Shaping a minibinder against pyrophosphatase ppaX

We start with a 67-residue minibinder that lays its beta strands across helices and loops of its target, the pyrophosphatase ppaX from Bacilli. Every structure and binding outcome here is a computed prediction, presumably a reasonable guess, but never a measurement.

The target sequence is: MAIKTLLFDFDGTLADTNALISHSHLHVLEEYYPGAYNLDSVRAFNGPSLEMVYGSLNPQEKDQMIKKYRAYNERHHDDMVKLFPKVSENLAKLQKHGIQLGVVSTKYNEILTRGLTVLGIKDYFEVIVGGLDYTHPKPNPEPIFVAVEKLSANLNETIMIGDNSHDIESGKNAGIPSVFVAWSEKTLEEIKPYQPDLIVHSMDELTHFVLEENQK

The starting binder is: MLEIDEDRLELLREYRFKDGIVIYFYRYEDGDDIYFIYFQDDVIIAIFRRRNNDDDNDDELVYFYRR

The predicted pose of the binder on its target:
Amino acid sequence: MAIKTLLFDFDGTLADTNALISHSHLHVLEEYYPGAYNLDSVRAFNGPSLEMVYGSLNPQEKDQMIKKYRAYNERHHDDMVKLFPKVSENLAKLQKHGIQLGVVSTKYNEILTRGLTVLGIKDYFEVIVGGLDYTHPKPNPEPIFVAVEKLSANLNETIMIGDNSHDIESGKNAGIPSVFVAWSEKTLEEIKPYQPDLIVHSMDELTHFVLEENQK
Amino acid sequence: MLEIDEDRLELLREYRFKDGIVIYFYRYEDGDDIYFIYFQDDVIIAIFRRRNNDDDNDDELVYFYRR
């Protein structure tokens, strides 16, 4: 298979948001339960929805706790979000080899573009598909079709890369290969039922696979 | 099993790619449910169902064609 186009999720794939999420939880929980939590103990809350977390802990104050979480999270987003290892150099290498790069994210376009800019990787991406560019989010294939159309790319030379079941499912539903990145929060056991076409453990591994596949 | 009356398909969008592939995206009502149907080359490739015509319900993948 020739691979000429790579579509990436942002959160959990290119950008490590775990520190931001943990600090946001700790900010809220230190107000309501002083001394009860630390950065390690709040990691258990990084998977579930805010409603599930705060609804379980404090049903009466849930809505106010969520509001405080979001205020802190938005204030510190640009300062605490960082790239996963070797993202920039591998994006540069892929682009140098003529690979078209796009982002497909549930983030709203302004926040997504600001994050890409702050992290210094925006200019690698020829297309940026955010939550305002489609009606039917992942696992629906619409975001992928929007991205490929905007790139004027070949659908049959495109792969979807992400860290979540919805990324894998959206790739499959578009009829393209799906790649799971194993460096984020989801475990292989959690993703195995979704049958990704490839599992990679580093950006180096992803780049190596793409360039080797194109030499066949 | 959904039996499609092609006269009742409402085209919502088409996507055209550089390799000449075209994806057609339709809306289709059947009873109380709405179906969102992707076609490629006159073949259905995916169907999503929204139960009870309720915009608050999640769309569920109910058919996928892979060859």

Residues numbered above 100 belong to the target, and the rest to the binder. On the first strand, Y15 and F17 rest against the helix bearing F145 and E149, while R13 forms a salt bridge with E149. The following loop hydrogen bonds around A153 and N154. Further across the sheet, Y38 and F48 cover N140 and P141, F25 meets H136, and F64 reaches K172 and N173. Each candidate is built on, and compared with, the best design so far, which we call the reference.

We begin with Y to F at position 15, K to I at 18, F to M at 36 and F to Y at 64. What follows for predicted binding is severe impairment. F15 keeps F145 and V146 but lets go of E149, I18 lacks the backbone hydrogen bond to A153, and Y64 loses N173. M36 gains contact with H136. With everything changing together, we cannot single out a cause.

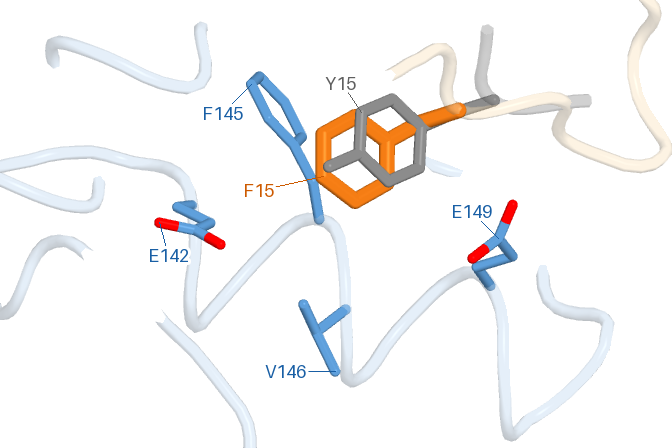
Y to F at position 15 beside E142, F145, V146 and E149, with the old side chain gray, the new one orange and the target blue. Only one of the repeated predictions is pictured each time, with dashes for its possible hydrogen bonds; the text follows the consensus of the predictions, so the two can differ.

Now take Y to F at position 15 with D to E at loop position 59. Benchmarked against the reference, this candidate ranks higher for predicted binding. F15 again sits on F145 and V146. Where D59 only grazed H136, E59 lies against it and hydrogen bonds to both H136 and N140, plausibly because its extra methylene extends the carboxylate's reach. R13 also shifts from E149 to E142 and the D133 backbone. Both substitutions enter the reference.

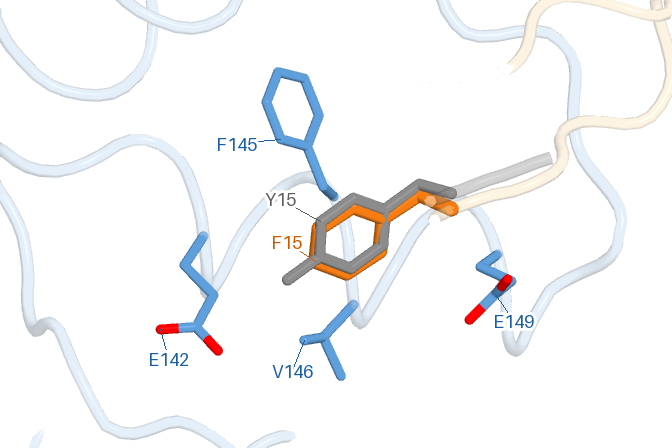
Y to F at position 15, with target residues E142, F145, V146 and E149.

Next come F to Y at position 17, Y to G at 38, F to Y at 48 and F to L at 64. The computed verdict is greatly reduced binding. No reliable placement emerges, so there are no new contacts to read. Glycine does remove the ring that covered N140, P141 and F145, and it suits strands poorly, which may contribute.

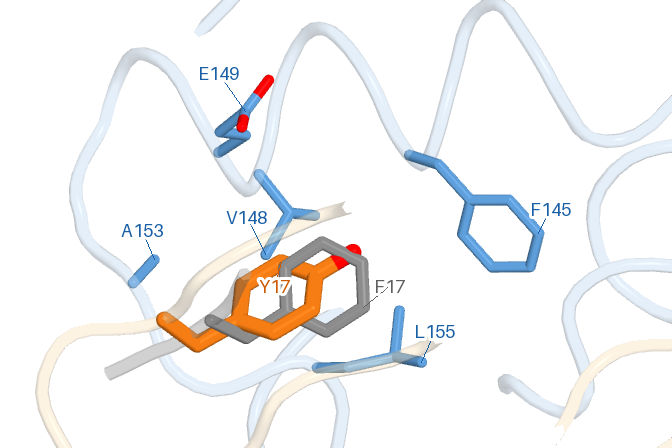
F to Y at position 17, with target residues F145, V148, E149, A153 and L155.

Swapping in E to D at position 14, R to H at 16, F to L at 48 and E to L at 59 is expected to leave a far weaker binder. Again the binding geometry is uncertain. Leucine cannot make E59's side-chain hydrogen bonds or offer F48's flat face to P141, but these are only possible explanations.

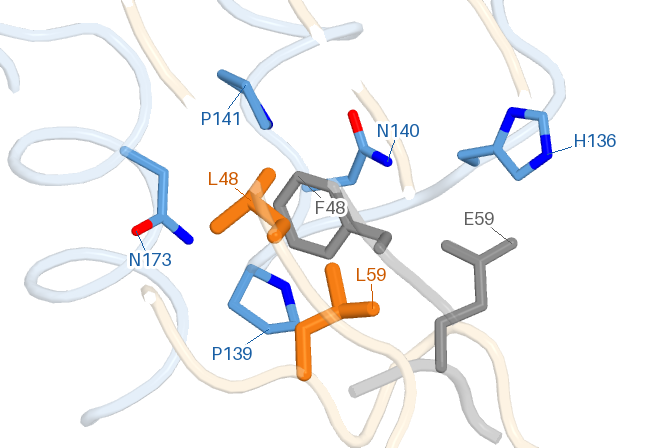
F to L at position 48 and E to L at 59, with target residues H136, P139, N140, P141 and N173.

Under R to F at position 16, F to E at 17, I to V at 23 and F to Y at 64, modelled affinity moves sharply downward. Position 16 keeps its backbone hydrogen bond to E149, and V23 still meets F145. But F17 was nestled among F145, V148, E149 and L155, whereas E17 only hydrogen bonds to the L155 backbone. A charge is probably a poor occupant of this largely hydrophobic patch. Y64, meanwhile, scarcely reaches the target.

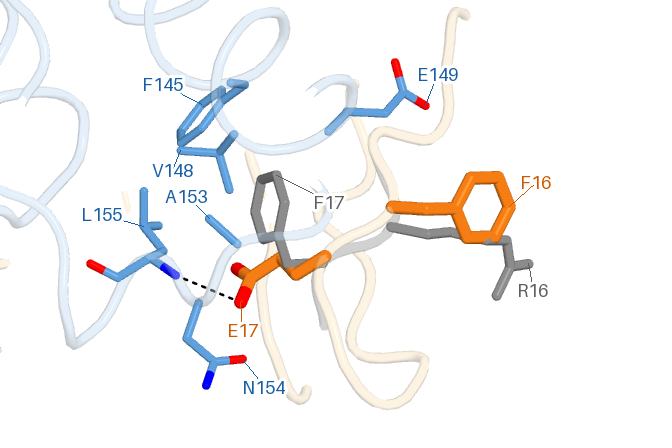
F to E at position 17 and R to F at 16, with target residues F145, V148, E149 and L155.

Consider E to F at position 14, D to L at 19, F to W at 36 and L to F at 61. The predicted effect is strongly unfavorable for binding. L19 loses the backbone hydrogen bond to N154, W36 slips away from H136, and the new rings at 14 and 61 merely brush the target. Added hydrophobic bulk seems of little use without a surface to fit against.

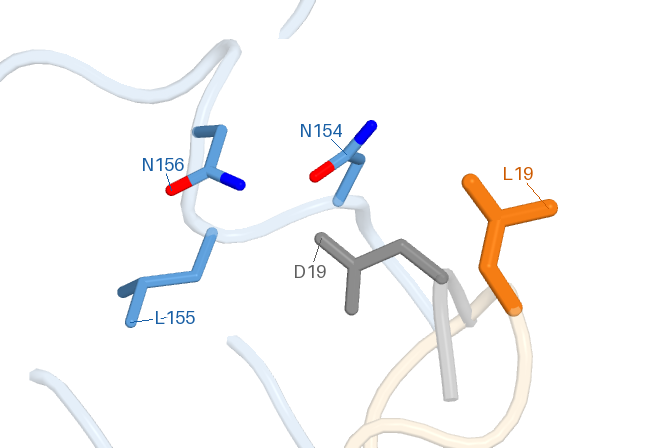
D to L at position 19, with target residues N154, L155 and N156.

The binder is now changed by F to Q at position 17 and Y to L at 38. What follows is a large predicted loss of binding. Q17 contacts N154 and L155 but abandons F145, V148 and E149. L38 retains P141 and F145, yet has no hydroxyl and loses the hydrogen bonds to N140 and the E142 backbone. New contacts nearby apparently cannot make up for these two rings.

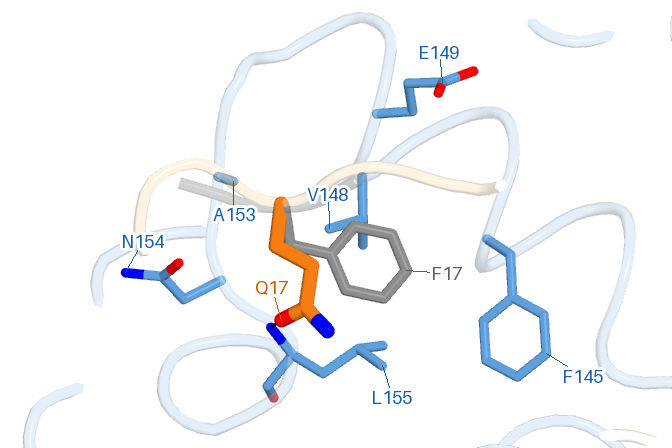
F to Q at position 17, with target residues F145, V148, E149, N154 and L155.

Against the reference, a candidate with E to Q at position 14 and F to A at 36 ranks far lower for computed binding. Position 14 is marginal before and after. F36, however, leans on H136 in the reference, and alanine falls short of it. Y38 also loses its bond to the E142 backbone, so the ring at 36 may support its neighbor too.

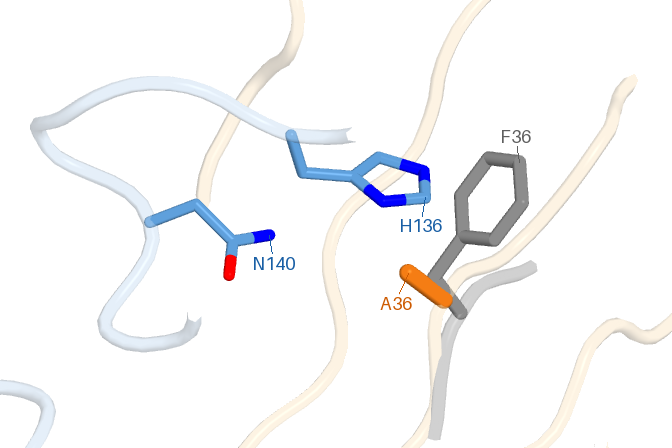
F to A at position 36, with target residues H136 and N140.

For I to E at position 21, F to Y at 36, F to I at 48 and F to Y at 64, the predicted verdict is much reduced binding. Y36 adds a hydrogen bond to H136, but I48 gives up N140, Y64 has no lasting contact, and E21 stays peripheral. An extra hydrogen bond does not guarantee a better design.

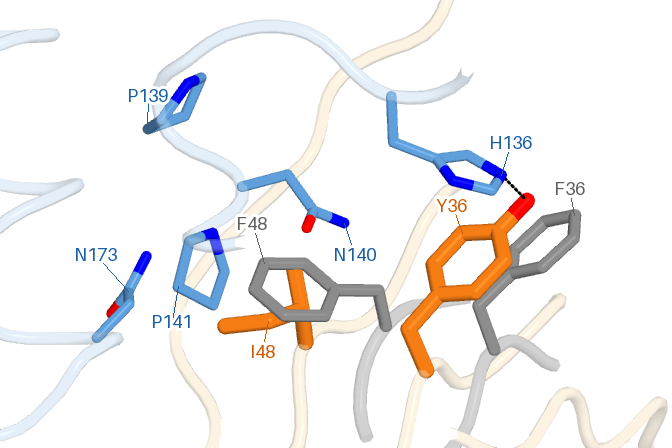
F to I at position 48 and F to Y at 36, with target residues H136, N140, P141 and N173.

Swapping in F to L at position 36 and E to N at 59 should, by the prediction, leave a weaker binder. L36 still rests on H136, but the shorter, neutral N59 loses the hydrogen bonds to H136 and N140. That fits the idea that this position needs glutamate's reach.

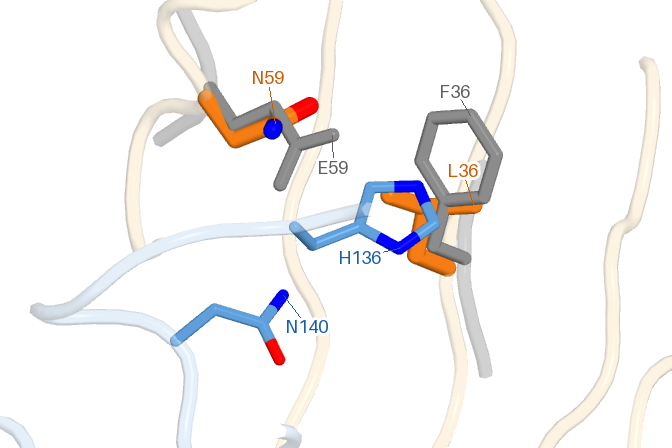
E to N at position 59 and F to L at 36, with target residues H136 and N140.

Under D to N at position 19, I to V at 23, D to N at 56 and F to R at 64, expected affinity moves upward. F64 touched N173, while R64 lies along K172 and N173 and hydrogen bonds to the latter. A long, flexible hydrogen bond donor plausibly suits this polar edge. V23 keeps F145, N19 loosens from N154, N56 stays off the interface, and E59 loses its bond to N140. The credit cannot be divided, and all four substitutions join the reference.

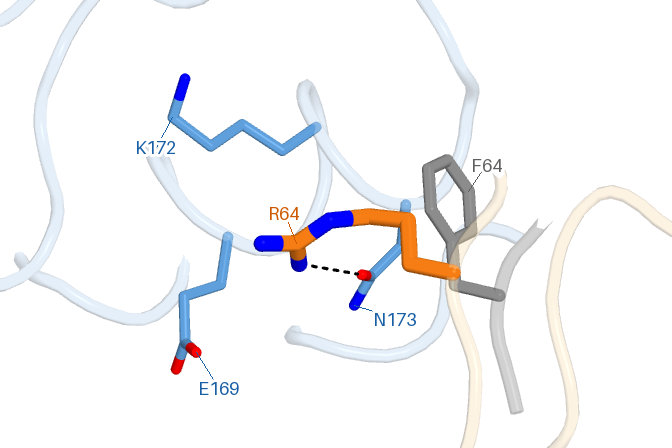
F to R at position 64, with target residues E169, K172 and N173.

Take F to I at position 17, I to L at 21, V to Y at 23 and E to N at 59. The modelled effect is very unfavorable for binding. I17 is hydrophobic but loses F145 and L155, and although Y23 reaches both, L21 drifts clear and N59 drops the hydrogen bond to H136. Shape, then, may matter at 17 as well as hydrophobicity.

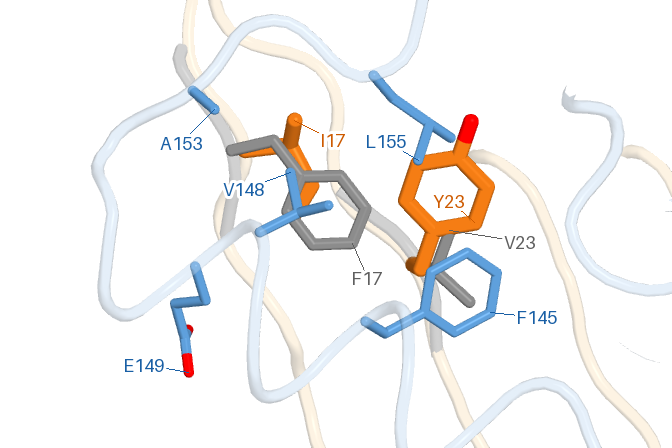
F to I at position 17 and V to Y at 23, with the old binder laid onto the new pose beside F145, V148, E149 and L155.

Here the binder is changed by F to Y at position 17 and E to T at 59. The predicted consequence is heavy impairment. Y17 preserves the ring's contacts and adds a hydrogen bond to the F145 backbone, but R16 loses its backbone bond to E149, and T59 loses H136 altogether. The hydroxyl may disturb the strand's fit, the short threonine may be responsible, or both.

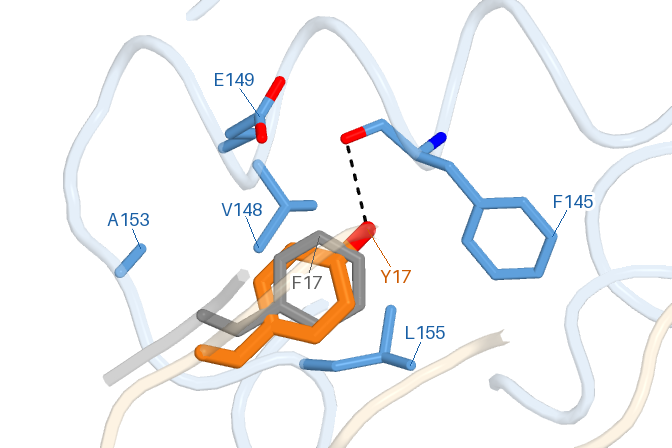
F to Y at position 17, with target residues F145, V148, E149, A153 and L155.

Benchmarked against the reference, R to K at position 13, F to N at 15, Q to N at 40 and R to N at 67 rank lower for predicted binding. K13 pairs with E142 in place of E149. N15 hydrogen bonds to E149 but leaves V146, perhaps trading away useful hydrophobic cover. Positions 40 and 67 have little or no contact either way.

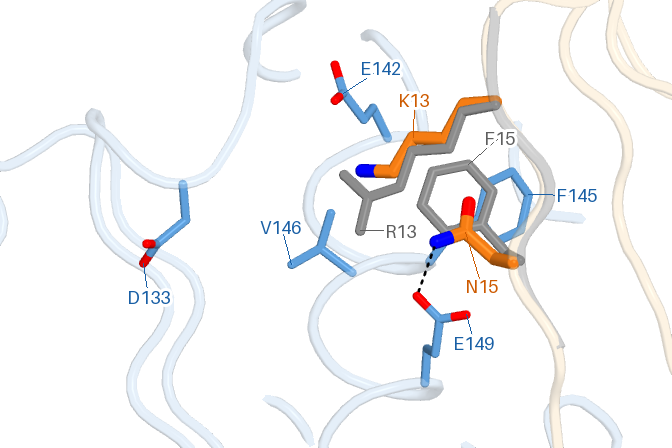
F to N at position 15 and R to K at 13, with target residues D133, E142, F145, V146 and E149.

The computed verdict on L to E at position 12 with F to L at 25 is improved binding. L12 had no steady partner, whereas E12 lies against H136 and hydrogen bonds to it. L25 largely withdraws from H136, possibly making room for the glutamate. R13 regains the D133 backbone, and F15 and F48 extend to E142 and P139. We keep both substitutions.

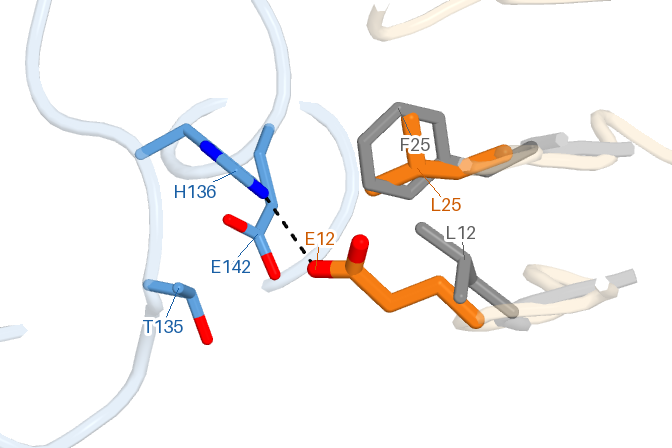
F to L at position 25 and L to E at 12, with target residues T135, H136 and E142.

That candidate is the best overall, with a confidently modelled interface and predicted binding far better than the start. Its sequence is: MLEIDEDRLELEREFRFKNGIVVYLYRYEDGDDIYFIYFQDDVIIAIFRRRNNDDNNDEELVYRYRR

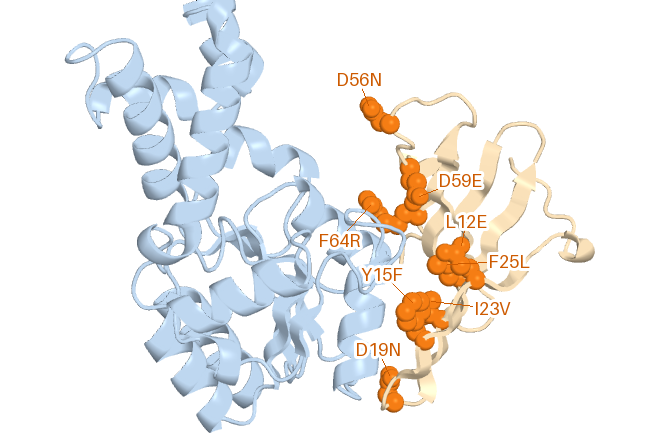
The whole final complex, with the target pale blue, the binder pale orange and side chains that differ from the start as orange spheres.

So what does this target want? No substitution is tested alone, so these are patterns across candidates. The predictions favor a hydrophobic center around the target's F145, with phenylalanine at 15 and 17, tyrosine at 38, and an aliphatic side chain at 23. They favor phenylalanine at 48 over P141, and backbone hydrogen bonds from 16 and 18 to E149 and A153. Around that center they favor long polar side chains: glutamates at 12 and 59 for H136, alongside F36, and arginines at 13 for E142 and D133 and at 64 for N173. They disfavor replacing the rings at 17, 36, 38 or 48, even with similar ones, putting shorter or nonpolar residues at 59, and placing tyrosine at 64.